# Minibinder design against a Niabella fibronectin type-III domain

The target is a fibronectin type-III domain-containing protein from Niabella, and the sequence here may be one domain of it.

Target sequence: MRTGIILTGTVLLGVLMTQTSCEAIFDDDFSAYSVKLAAPADSIVLADTVVQLSWNAIEATADYQVQLAQPEFDSLSVLLKDTVTRNTMLRVTGLERGRQYQWRVRAIGNSSVSPYTEPRTFAIQNTEP

The binder is a helical minibinder of 74 residues.

Starting sequence: MSERDFSEEMREAYESFRLMLRQGFEPESFEEFMKSLEEQAEQMDDEEREEYREAIAAFREMFEKELERRRRRR

Co-folded model of the target and the binder:
């Protein structure tokens, strides 16, 4: 066994690892992530009183906070959902015909959150299908 | 009894996929969504990943049938 190579390599790695370990205390900064909504499309009118909301997973382990407002976040009558899930989809039942809704999603990390998406709007058709 | 559990989970997933397609899933958004699901599957253990991939395959098949239906209506 080559004593010089082992000793030199071990000491250099130990010093670099020690310095790196002391300085490497970071969480991912989720403020830089951007969730993208998948479906339904914005401004759609739905025939059913149920909606399946979906969004793309980000490239990190995350929870997602999903909010559903009636009729919209700026003029809120009711916040129907404010739910945290690990999934990338959420089914919402019991929606009212003739009503408008808005929804948005953000990613939640250990110590930070992404911004909420721009909200999407949908409405439930007045007439039964 | 595990077949019943799997069958019920697949039935619920199938209903969700059907609803998503009925509610207007644009093709470009669908491809991006599916890519994100496939990336999540890479982080699962072997058994979960296999079940997840089965659901993914079902959803792709349903979407391709929907796209063909749209073409035939043109």
């Amino acid at each position: 066994m080559r004593t010089g190579i082992i000793l030199t390599g071990t000491v250099l790695l130990g010093v670099l690892m020690t310095q790196t370990s002391c300085e490497a205390i970071f969480d991912d900064d989720f403020s830089a992530y951007s969730v993208k909504l998948a479906a339904p499309a914005d401004s759609i009118v739905l025939a059913d009183t149920v909606v399946q909301l979906s969004w793309n997973a980000i490239e990190a382990t995350a929870d997602y906070q999903v909010q559903l407002a009636q009729p919209e976040f700026d003029s809120l009558s009711v916040l129907l959902k404010d739910t945290v899930t690990r999934n990338t989809m959420l089914r919402v039942t019991g929606l009212e015909r003739g009503r408008q809704y808005q929804w948005r999603v953000r990613a939640i990390g250990n110590s930070s959150v992404s911004p909420y998406t721009e909200p999407r709007t949908f409405a439930i058709q007045n007439t039964e299908p | 009894m595990s077949e019943r559990d799997f069958s019920e989970e697949m039935r619920e997933a199938y209903e969700s996929f059907r609803l998503m397609l009925r509610q207007g899933f644009e093709p470009e958004s669908f491809e991006e969504f599916m890519k994100s699901l496939e990336e999540q599957a890479e982080q699962m253990d072997d058994e979960e990943r296999e079940e997840y991939r089965e659901a993914i395959a079902a959803f792709r098949e349903m979407f391709e049938k929907e796209l063909e239906r749209r073409r035939r209506r043109r």

The site spans strands and loops. On the target, L46, V51, Q52, S54, M89 and R91 lie in strands, while loops supply K36, A38 to A41, D48, V50 and W55 to T61. At the start, binder helix 1 lies by target V50 and Q52, the following loop meets A38 and A39, and helix 2 runs past N56 and A57.

All structures and binding effects here come from computation, not measurement. Each mutant is compared with the working design, the best so far, and every change is in the binder.

## Q23A

Once Q23A is introduced, the binder is predicted to become much weaker. Q23, in helix 1, rests against target L46 and V51 and hydrogen-bonds to the backbone of V50 and Q52. Alanine has no amide to make those bonds and touches only target P40. Binder F33 also loses its backbone hydrogen bond to target N56. The starting sequence remains the working design.

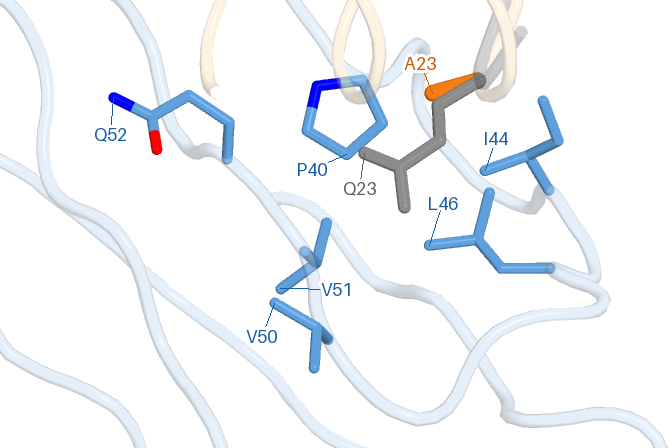
Q23A beside target P40, L46, V50, V51 and Q52, with the old side chain gray, the new one orange and target residues blue. The close-ups each come from a single predicted structure, whose polar contacts are dashed; the description keeps to bonds found in a majority of the models.

## L19H

The L19H mutant is predicted to bind far more loosely than the working design. In helix 1, L19 lies against target V50 and Q52. With histidine, the binder cannot be placed reliably. A polar ring may be a poor substitute for leucine's nonpolar packing, and L19 stays.

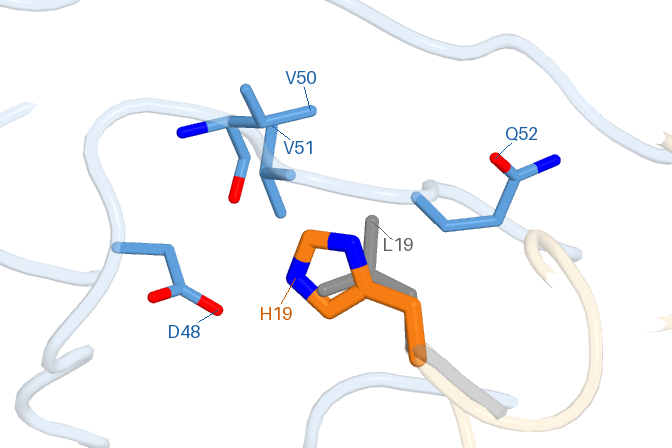
L19H laid onto the earlier pose, near target D48, V50, V51 and Q52.

## F17V and S29D

The predicted binding outlook for F17V with S29D is positive. Position 17, in helix 1, has no consistent target contact as either residue, and position 29, in helix 2, only grazes target A38 before and after. The pose shifts, however: binder E12 and L19 gain contacts with target R91, and binder F59 meets target M89. Binder F33 gives up its packing with target S54 and its backbone bond to N56.

The local contacts do not explain the gain, and neither change can be credited alone. Both enter the working design.

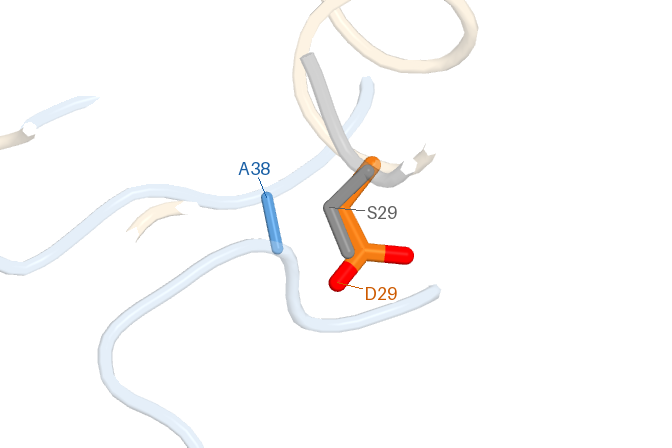
S29D near target A38, with the old binder laid onto the new pose.

## M10S and Q23F

Once M10S and Q23F are introduced, predicted binding becomes much weaker. In helix 1, M10 only brushes target T8, whereas Q23 bonds to the target backbone at V50 and Q52. The mutant has no dependable pose. Losing the amide is a plausible cause, but this pair does not separate the changes, and neither is kept.

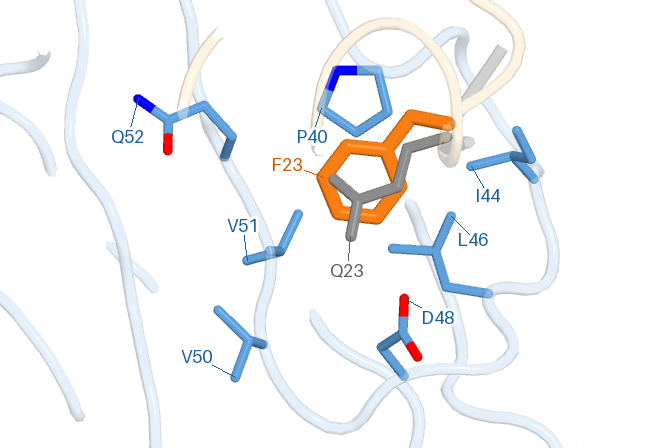
Q23F laid onto the earlier pose, among target P40, L46, V50, V51 and Q52.

## F33H

F33H gives a binder expected to be looser than the working design. F33, in helix 2, contacts target A38, W55, T88 and M89. Histidine still packs with T88 and M89 and adds hydrogen bonds to N56, T88 and the W55 backbone, but leaves A38. Binder E12 and L19 also let go of target R91. The new polar bonds apparently do not make up for the phenyl ring's fit, so F33 stays.

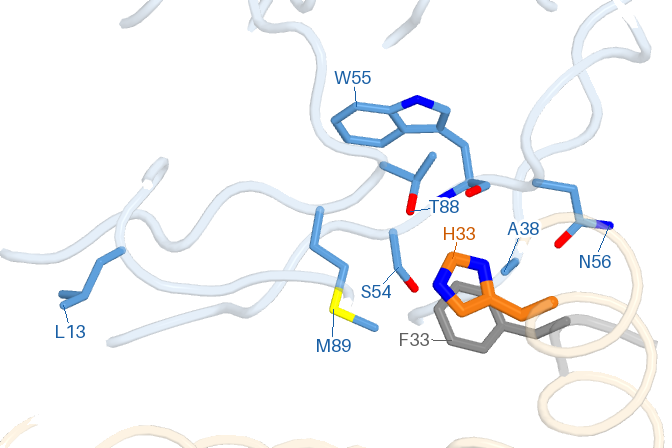
F33H among target A38, S54, W55, N56, T88 and M89.

## Q23F

For Q23F alone, the predicted binding outlook is strongly negative. Phenylalanine cannot reproduce glutamine's hydrogen bonds to the backbone of target V50 and Q52, and no reliable pose emerges. This change is therefore enough to cause a large loss without M10S. The working design keeps Q23.

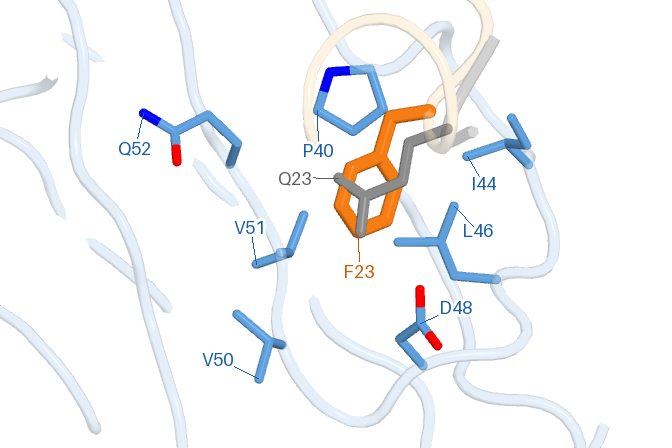
Q23F superimposed on the earlier pose, near target I44, L46, V50, V51 and Q52.

## M20Y

Once M20Y is introduced, the binder is predicted to be neither tighter nor weaker. M20, in helix 1, sits against target Q52 and M89; tyrosine sits against Q52 and S54 and hydrogen-bonds to S54. Binder S16 gains bonds to target Q52, while binder E12, S16 and L19 lose contacts with target R91. The gains and losses may offset each other, and the change is not adopted.

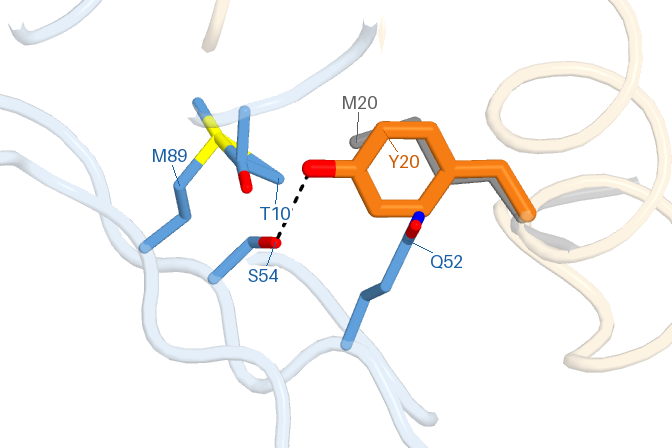
M20Y beside target T10, Q52, S54 and M89.

## Q23Y

The Q23Y mutant is computed to be far looser than the working design. Glutamine's fit against target L46 and V51 gives way to an uncertain placement of the binder. Tyrosine can hydrogen-bond, but its hydroxyl sits beyond a bulky ring and probably cannot meet the target backbone as the amide does. Q23 stays.

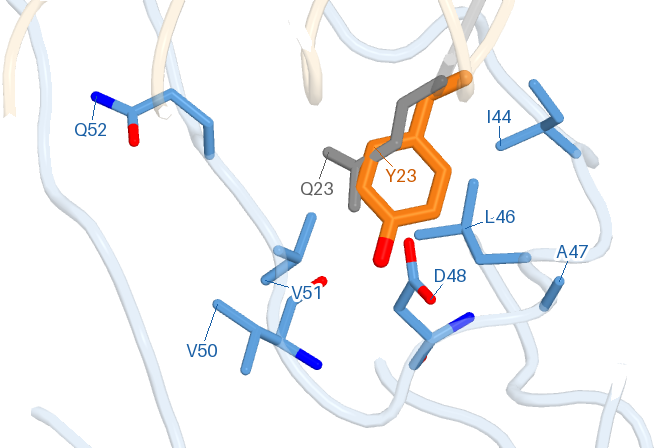
Q23Y laid onto the earlier pose, near target L46, D48, V50, V51 and Q52.

## F6Y and Q40E

The predicted binding outlook for F6Y with Q40E is neutral. In helix 1, F6 rests on target I6, which tyrosine only skims. In helix 2, glutamate keeps the contact that the similarly shaped Q40 makes with target A57. Binder F33 loses touch with target A38, with no evident net cost. Neither change is carried forward.

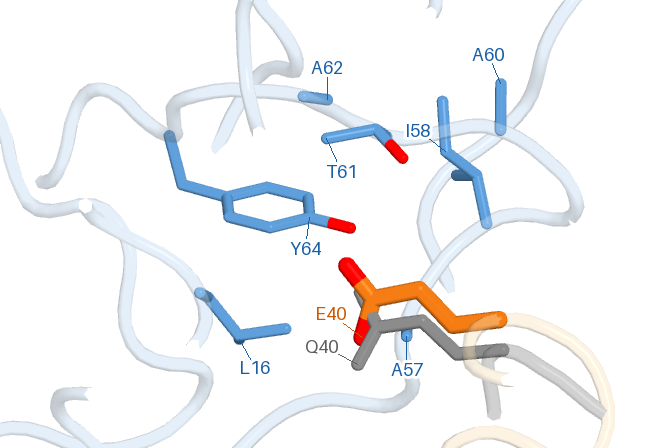
Q40E near target A57, I58, A60, T61 and Y64.

## S16G and Q23T

Once S16G and Q23T are introduced, modelled binding becomes much weaker. S16, in helix 1, hydrogen-bonds to target R91, while glycine merely grazes Q52. In a shifted pose, binder T23 contacts target P40 and L46 and bonds backbone to backbone with A41, but the bonds to V50 and Q52 are gone. Threonine may be too short, and glycine may loosen the helix. Their effects are not separated, and both are dropped.

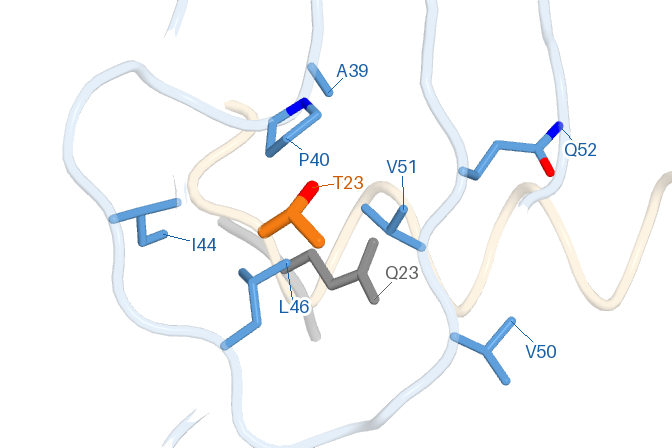
Q23T among target A39, P40, L46, V50, V51 and Q52.

## S16K

S16K yields a binder predicted to be far looser than the working design. A small side chain bonded to target R91 becomes a long, positive one, and the binder has no well-defined pose. Crowding or repulsion from the arginine could be responsible. S16 stays.

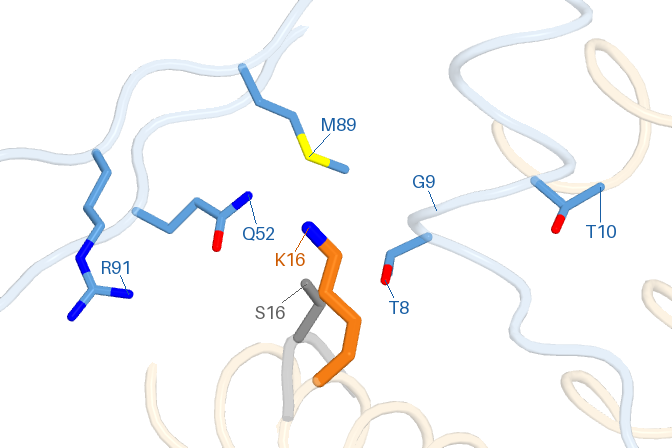
S16K near target T8, Q52, M89 and R91.

## F33W and S36V

The computed binding outlook for F33W with S36V is strongly negative. In helix 2, tryptophan keeps target M89 and bonds to N87, but loses phenylalanine's contacts with A38, W55 and T88. Binder S36 lies against target N56 and A57 and bonds to the A57 backbone; valine, lacking a hydroxyl, only brushes A57 and T88. The pose shifts and contacts with target R91 are lost. Added bulk, the missing hydroxyl or both may be the cause, and neither change is kept.

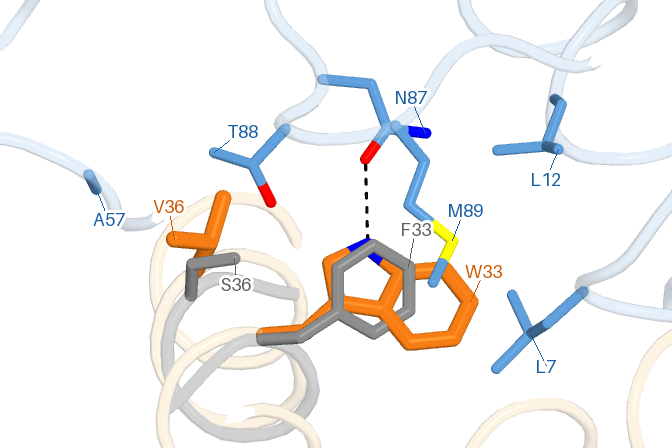
F33W and S36V near target A57, N87, T88 and M89, with the old binder laid onto the new pose.

## Q23P

Once Q23P is introduced, the binder is expected to become much weaker. Proline removes the amide that bonds to target V50 and Q52, and it may also distort helix 1. No trustworthy pose results, and the working design is unchanged.

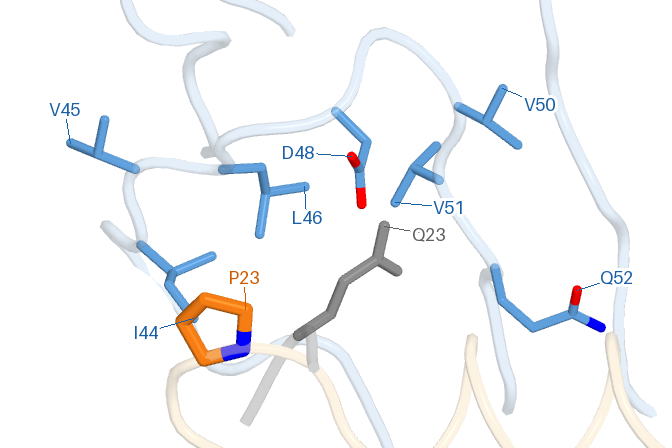
Q23P laid onto the earlier pose, beside target L46, D48, V50, V51 and Q52.

## E26D

The E26D mutant is predicted to bind more tightly than the working design. Position 26 lies in the loop between helices 1 and 2, and neither acid makes a lasting target contact. The pose shifts: binder S16 gains a hydrogen bond to target Q52, binder M20 moves from target Q52 to S54, and binder Q23 adds packing with target P40. The effect seems indirect, perhaps because the shorter side chain favors a different loop shape. E26D joins F17V and S29D in the working design.

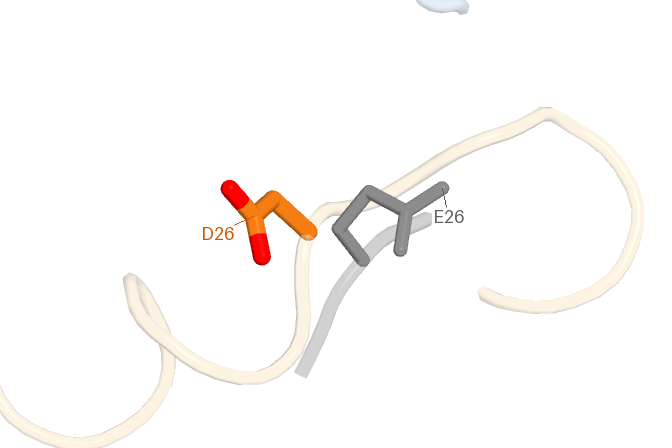
E26D, with no target residue close enough to be drawn.

## L37Y

For L37Y, the predicted binding outlook is negative. L37, in helix 2, leans on target T88, and tyrosine replaces that packing with a hydrogen bond. The pose moves, breaking the contacts of binder S16, M20 and S36 with target Q52, S54 and N56, respectively. The larger ring may push the binder out of its seat. L37 stays.

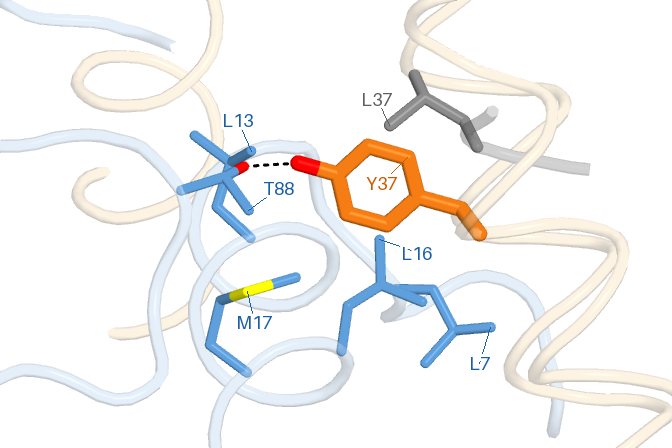
L37Y among target L7, L13, L16, M17 and T88.

## S16A

Once S16A is introduced, predicted binding is about the same. Serine's hydrogen bonds to target Q52 and R91 give way to simple packing against Q52. Target R91 also loses its salt bridge with binder E12 and its contact with binder L19. Set beside S16K, this suggests that small size matters more here than the hydroxyl. The change is not adopted.

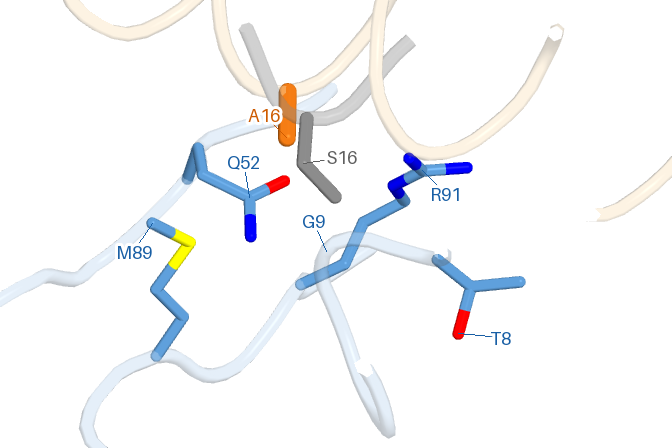
S16A near target T8, G9, Q52, M89 and R91.

## S7D and S16A

The mutant with S7D and S16A is expected to bind on par with the working design. Position 7, in helix 1, has no stable target contact as serine or aspartate. Binder A16 again rests on target Q52, with the same losses at R91. The added charge appears to matter little, and neither change is kept.

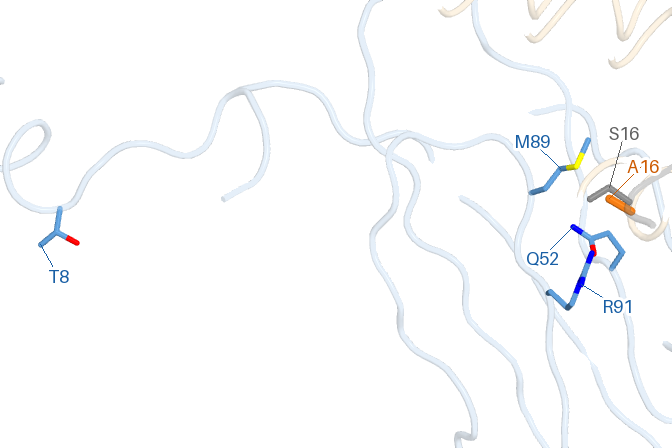
S16A beside target T8, Q52, M89 and R91.

## E51I

The modelled binding outlook for E51I is neutral. E51, in helix 3, lies against target R2, whereas isoleucine holds no regular contact with the target. That interaction seems dispensable, but removing it brings no gain, so E51 stays.

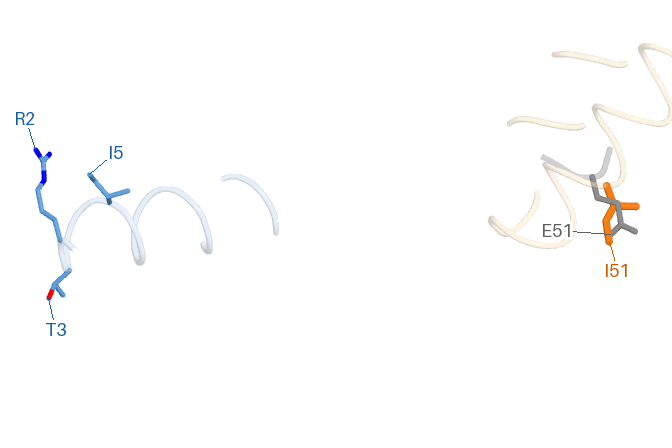
E51I near target R2, T3 and I5.

## S16A and P27A

Once S16A and P27A are introduced, the binder is predicted to become much weaker. A16 again trades serine's hydrogen bonds for packing against target Q52. Position 27, at the start of helix 2, has no persistent target contact either way. The pose shifts, and binder E12, E15 and L19 lose contacts with target R91.

Since S16A alone is neutral, the loss points to P27A, at least in this combination. Proline's rigidity may help set the turn into helix 2. Neither change is kept.

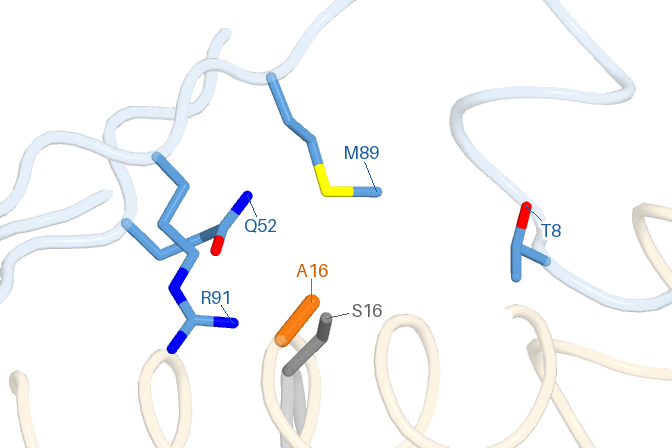
S16A with target T8, Q52, M89 and R91.

## The design with F17V, E26D and S29D

The best design overall carries F17V, E26D and S29D. It is predicted to bind far better than the start, and its interface is modelled with confidence.

Final sequence: MSERDFSEEMREAYESVRLMLRQGFDPEDFEEFMKSLEEQAEQMDDEEREEYREAIAAFREMFEKELERRRRRR

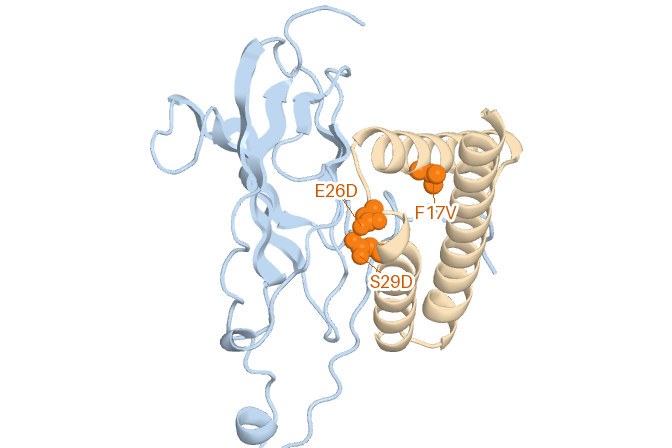
The whole final complex, with the target pale blue, the binder pale orange and the side chains changed by F17V, E26D and S29D as orange spheres.

## What this target wants from a binder

The predictions most clearly favor glutamine at binder position 23, nestled against target P40, L46 and V51 and hydrogen-bonded to the backbone of V50 and Q52. Alanine, phenylalanine, tyrosine and proline each cause a large predicted loss, as does threonine paired with S16G. Both reach and an amide appear to matter.

Elsewhere in helix 1, they favor leucine over histidine at 19 and a small residue at 16, both facing target Q52 and R91. Serine or alanine serves at 16, while lysine is one to avoid. Position 20 accepts methionine or tyrosine.

In helix 2, the predictions favor nonpolar packing by F33 against target A38, W55 and M89, and by L37 against target T88. Histidine at 33 and tyrosine at 37 add hydrogen bonds yet fare worse. Binder S36, bonded to the target A57 backbone, is worth keeping, though it is changed only alongside F33W. The final model also places binder F25 on target A38 and A39, with salt bridges from binder R22 to target D48 and from binder D29 and E32 to target K36. No mutant isolates these contacts.

Residues with little direct contact matter too. The predictions favor D26 and P27 around the turn, and V17 together with D29. Both gains come with a shifted pose, which suggests preserving the main contact side chains while adjusting the residues that position them.